The starting design is an antibody Fv against the bacterial large ribosomal subunit protein uL29. Its structures come from modelling, as do all binding effects described here, and nothing is measured. Residues are numbered sequentially along each chain.

Target: MKEIKDLNLKELKKLNDLDEKALKAELSTSAKNLYVLSMKKEVGELKQTHLIKALRRYIAQVKTVANSKGLNIG

Starting design: VH: EVQLVESGGGLVQPGGSLRLSCAASGFTLSNYAMHWVRQAPGKGLEWVAEFDQYLDAAYYADSVKGRFTISADTSKNTAYLQMNSLRAEDTAVYYCAREDDSDDSSGDYFYFAYWGQGTLVTVSS VL: DIQMTQSPSSLSASVGDRVTITCRASQSVGSVLAWYQQKPGKAPKLLIYSASNLQSGVPSRFSGSRSGTDFTLTISSLQPEDFATYYCQQNLFRPLTFGQGTKVEIK

The Fv sits mainly along one target helix. In CDR-H2, heavy-chain D52, Y54 and L55 surround target H50. In CDR-H3, heavy-chain E99 and D101 form salt bridges and F110 packs against the basic patch of target K53, R56 and R57. In CDR-L3, light-chain L92 and F93 together cover target L12, A60, Q61, T64 and V65.

What does heavy-chain A57->S do? Predicted affinity is essentially unchanged. The alanine only grazes target I4 and the serine finds no lasting partner, so there seems little to lose.

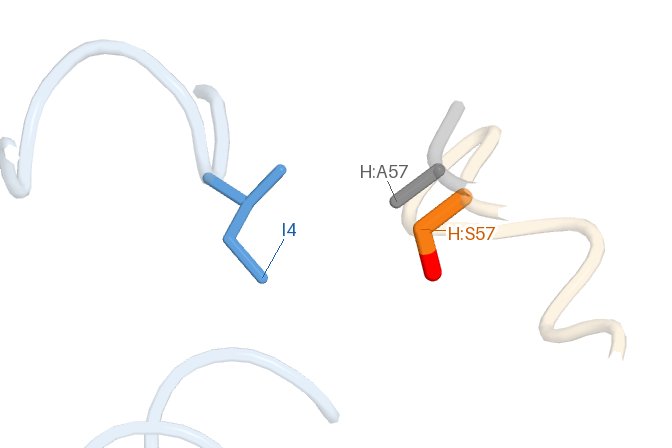
Heavy-chain A57->S beside target I4, with the old side chain gray, the new one orange and target residues blue. Only one of the repeated predictions is pictured each time, with dashes for its possible hydrogen bonds; some don't hold up in repeat predictions, and the text doesn't count them.

How does heavy-chain L55->F/light-chain F93->I fare? The pair is predicted to bind far more weakly. Heavy-chain L55 rests on target I4, H50 and L51, and light-chain F93 on target L12, Q61, T64 and V65. With both reshaped, the Fv cannot be placed reliably, and neither mutation can be singled out.

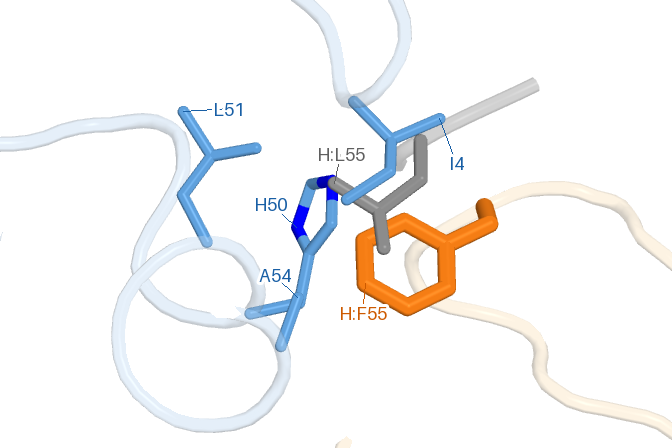
Heavy-chain L55->F with target I4, H50, L51 and A54.

What about heavy-chain L55->M? Predicted binding stays level. Methionine, hydrophobic like leucine but more flexible, keeps the packing on target I4, H50 and L51 and adds A54. Light-chain N91 also gains a hydrogen bond to target R57, with no net benefit.

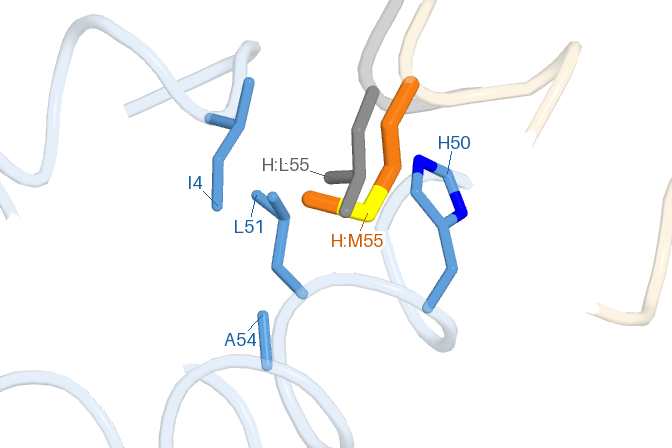
Heavy-chain L55->M with target I4, H50, L51 and A54.

What happens with light-chain G30->R? The complex is predicted to be about as stable as the incumbent, the best design so far. Glycine hardly reaches target T64, whereas arginine lies against A60 and the Fv shifts. Heavy-chain Y54 gains target I4 and K5, but it and heavy-chain L55 leave target H50, so gains and losses may cancel.

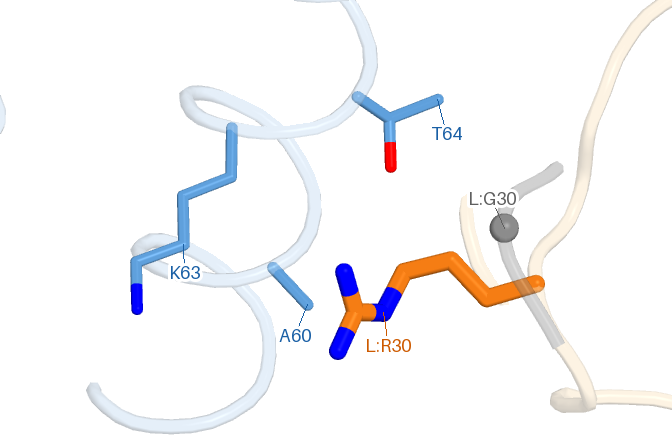
Light-chain G30->R with target A60, K63 and T64.

Where does light-chain S28->R/F93->D lead? Predicted affinity falls steeply, and no dependable binding mode emerges. The serine only brushes target T64, while the phenylalanine covers a largely nonpolar patch. Putting a charge on that patch is the likelier cause, though the mutations are tested together.

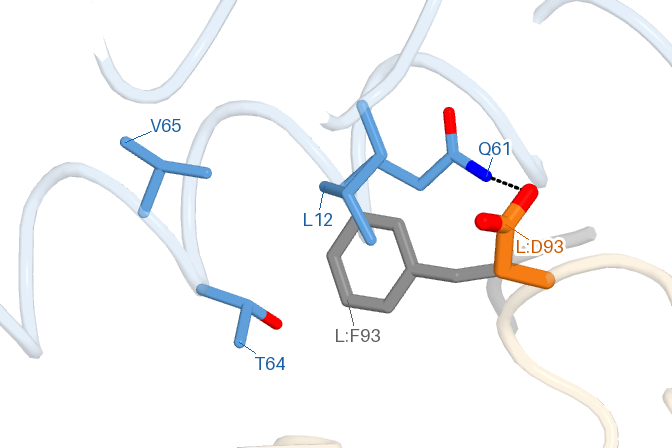
Light-chain F93->D with target L12, Q61, T64 and V65.

And light-chain F93->Q? This mutation is predicted to destabilize the complex severely, leaving its arrangement uncertain. As a single change, it shows that position 93 matters. Polar glutamine probably cannot replace a nonpolar ring against target L12 and V65.

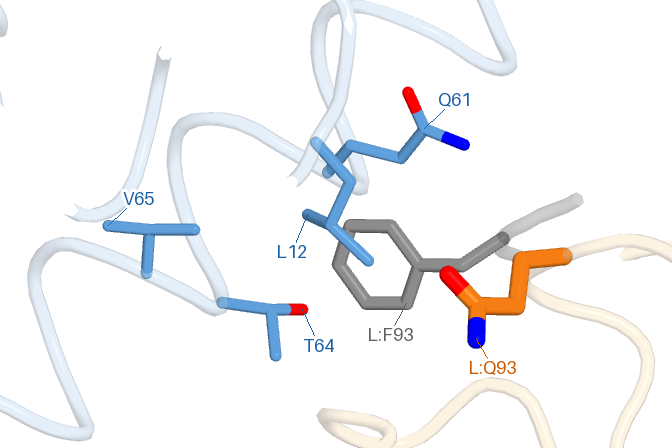
Light-chain F93->Q with target L12, Q61, T64 and V65.

What comes of heavy-chain D52->V/light-chain F93->Y? The design is predicted to bind much more weakly, with no trustworthy placement. Valine cannot make the aspartate's hydrogen bond to target H50, and tyrosine brings a hydroxyl to the patch around target L12. Either could contribute, but every replacement of light-chain F93 accompanies a large drop, suggesting a close fit for phenylalanine.

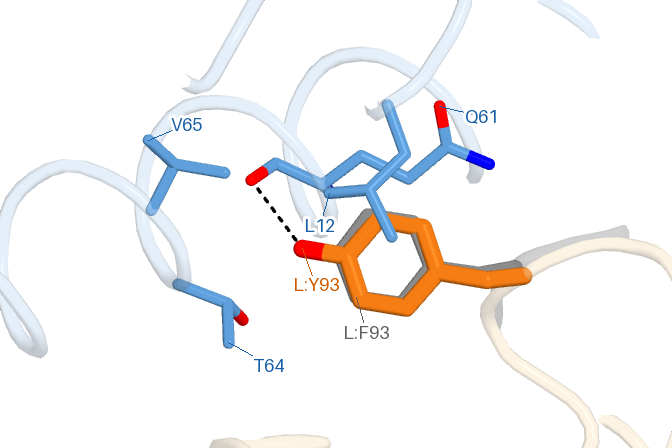
Light-chain F93->Y with target L12, Q61, T64 and V65.

How does heavy-chain D108->Y compare? Predicted affinity rises, and this design becomes the incumbent. The aspartate in CDR-H3 scarcely meets target R56 and A60, while tyrosine packs against R56 and I59. A broad ring can lie along an arginine side chain, which plausibly offers more than a poorly placed negative charge.

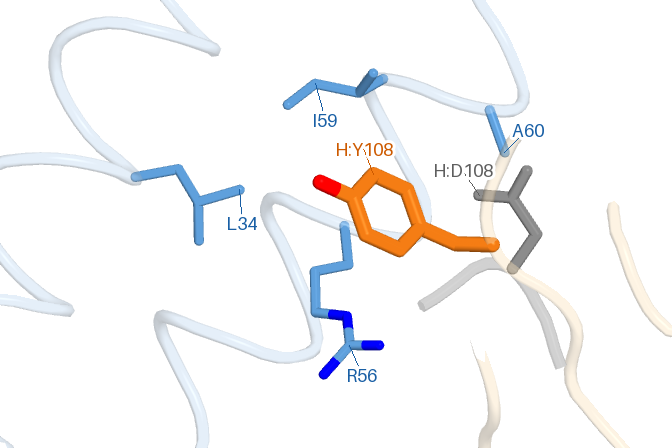
Heavy-chain D108->Y with target L34, R56, I59 and A60.

What is the effect of heavy-chain M34->I? It is predicted to bind more weakly than the incumbent. Neither residue has a steady hold on the target, yet heavy-chain D101 stops packing on target K53 and light-chain I2 leaves target L12. A branched side chain may disturb the support beneath the loops, but the contacts do not establish a cause.

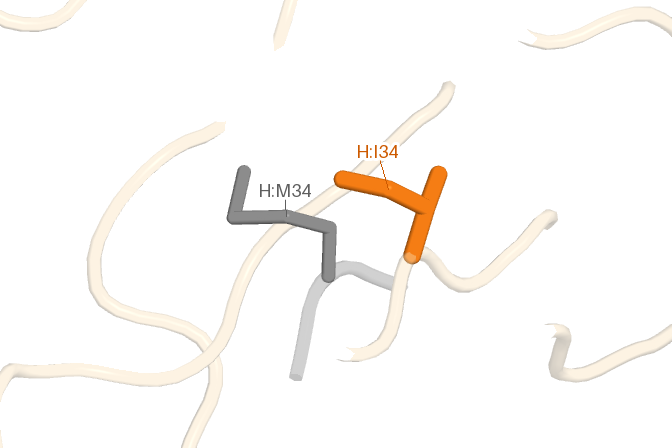
Heavy-chain M34->I, with no target residue near enough to draw.

Does heavy-chain S30->R change anything? Predicted affinity barely moves. The serine's backbone hydrogen bond to target H50 disappears, arginine finds no partner, and heavy-chain F110 slips off target R56. Both lost contacts appear dispensable.

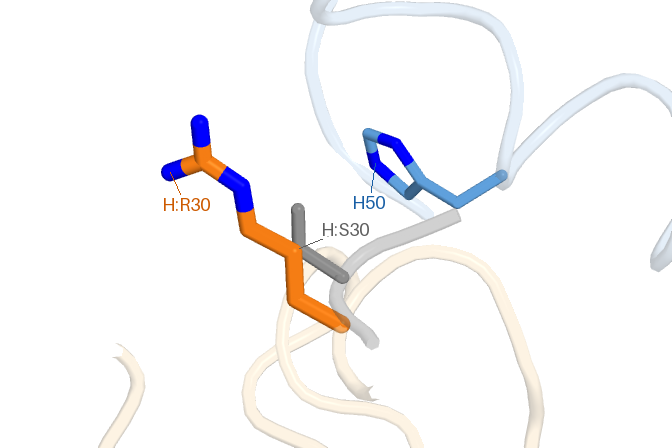
Heavy-chain S30->R beside target H50.

What follows from heavy-chain D52->A/F110->A? Predicted stability is about the same. The alanines give up the aspartate's hydrogen bond and packing with target H50 and the ring's packing on target R56 and R57. Heavy-chain E99 also loses its salt bridge to target R57. Heavy-chain Y108 and light-chain L92 pick up contacts with that arginine, perhaps compensating.

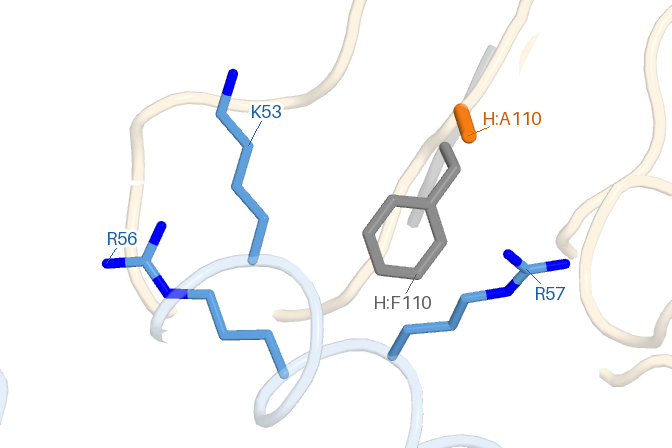
Heavy-chain F110->A with target K53, R56 and R57.

How does heavy-chain S30->D/Y108->N turn out? The pair is predicted to destabilize the complex. Aspartate loses the backbone hydrogen bond to target H50, and asparagine keeps target R56 but not I59. Since that hydrogen bond is lost harmlessly in an earlier trial, removing the ring is the stronger suspect, though it is not isolated.

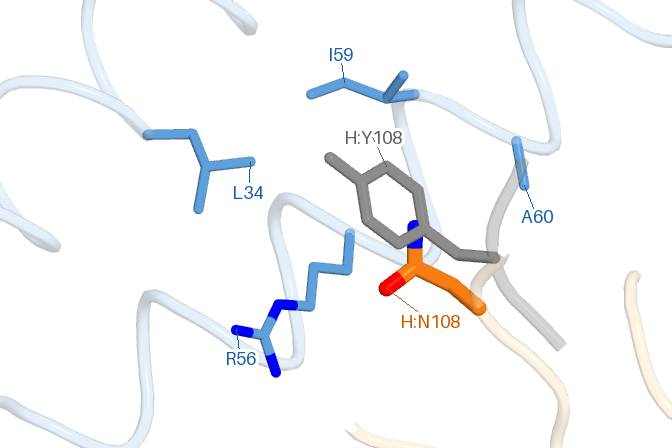
Heavy-chain Y108->N with target L34, R56, I59 and A60.

What if the mutation is heavy-chain Y108->R? Predicted affinity falls. Where tyrosine lies against target R56 and I59, arginine only skims R56 and brings positive charge to an already basic surface. Taken with aspartate and asparagine, this suggests that aromatic packing is what the position offers.

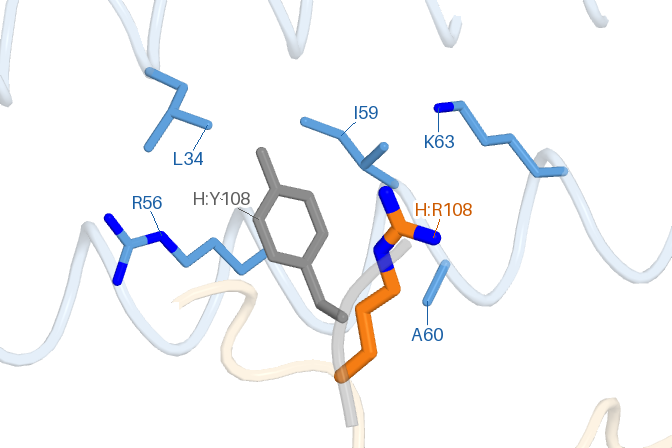
Heavy-chain Y108->R with target L34, R56, I59, A60 and K63.

What does heavy-chain S30->L bring? Predicted binding matches the incumbent's. Leucine retains the hydrogen bond to target H50, which uses the backbone, and its side chain adds no contact.

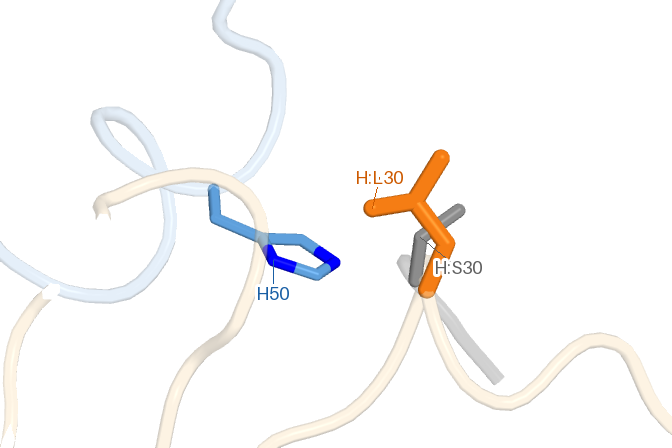
Heavy-chain S30->L beside target H50.

How does light-chain V32->Y perform? It is predicted to bind far more tightly and becomes the incumbent, retaining heavy-chain Y108. Valine has no sustained contact, whereas tyrosine reaches from CDR-L1 to target A60, whose small side chain leaves room for a ring. Light-chain F93 gains packing on target T64, and heavy-chain Y108 trades target I59 for K53. Light-chain R30 also reaches target A60 without benefit, so the gain probably depends on the ring's fit and these wider adjustments.

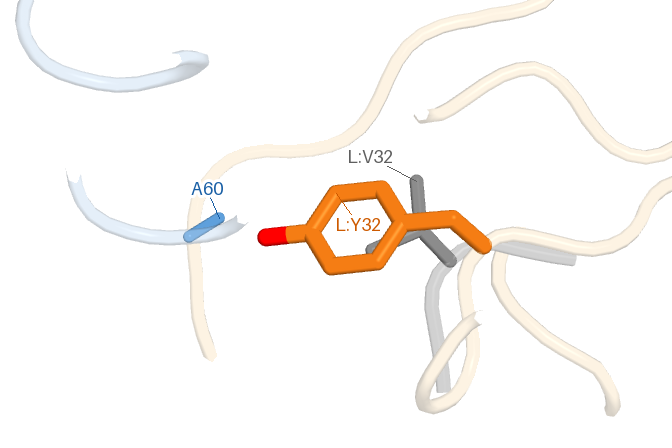
Light-chain V32->Y beside target A60.

What results from heavy-chain D52->T/Y54->E? The pair is predicted to stabilize the complex and joins both added tyrosines in the new incumbent. Threonine keeps the packing on target H50 but drops the hydrogen bond. Glutamate gives up the tyrosine's contacts with target K47 and Q48, and instead hydrogen bonds to H50 and the backbone of I4, despite the like charge of nearby target E3. Heavy-chain Q53 also bonds to target H50, while heavy-chain L55 lets go of target H50 and L51. The reworked hydrogen bonding may explain the gain, but neither mutation can take sole credit.

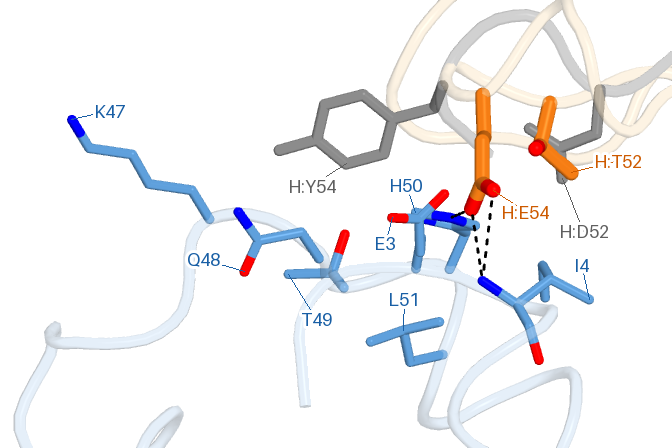
Heavy-chain D52->T/Y54->E with target E3, I4, K47, Q48, H50 and L51.

The best design overall carries heavy-chain D52->T/Y54->E/D108->Y and light-chain V32->Y. It is predicted to bind far more tightly than the start, with a confidently modelled interface.

Final design: VH: EVQLVESGGGLVQPGGSLRLSCAASGFTLSNYAMHWVRQAPGKGLEWVAEFTQELDAAYYADSVKGRFTISADTSKNTAYLQMNSLRAEDTAVYYCAREDDSDDSSGYYFYFAYWGQGTLVTVSS VL: DIQMTQSPSSLSASVGDRVTITCRASQSVGSYLAWYQQKPGKAPKLLIYSASNLQSGVPSRFSGSRSGTDFTLTISSLQPEDFATYYCQQNLFRPLTFGQGTKVEIK

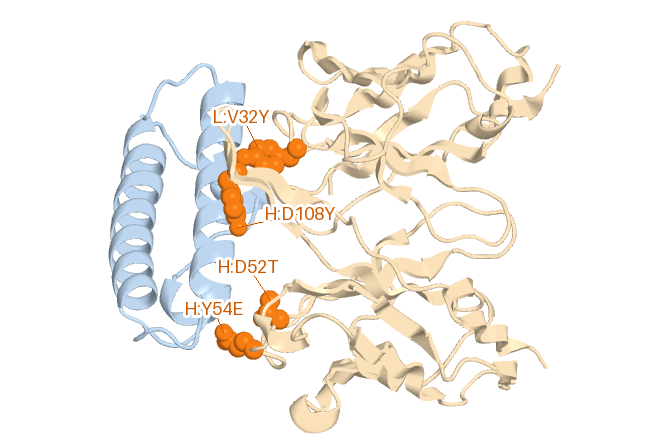
The whole final complex, with the target pale blue, the binder pale orange and side chains that differ from the start as orange spheres.

For this target, the predictions favor phenylalanine at light-chain 93 over target L12, Q61, T64 and V65, with light-chain L92 alongside. They favor tyrosine at light-chain 32 against target A60 and at heavy-chain 108 against target R56. Target H50 suits polar partners, here heavy-chain Q53 and E54 beside T52. Acidic heavy-chain E99, D101 and D103 pair with target R57, K53 and R56 respectively, although no trial mutates them.

Heavy-chain 30 and 57 and light-chain 30 tolerate the changes tried without predicted benefit, as does methionine at heavy-chain 55. The predictions argue against replacing light-chain F93, especially with a polar residue, against arginine at heavy-chain 108 facing the basic patch, and against isoleucine at heavy-chain 34, even though that position lies away from the target.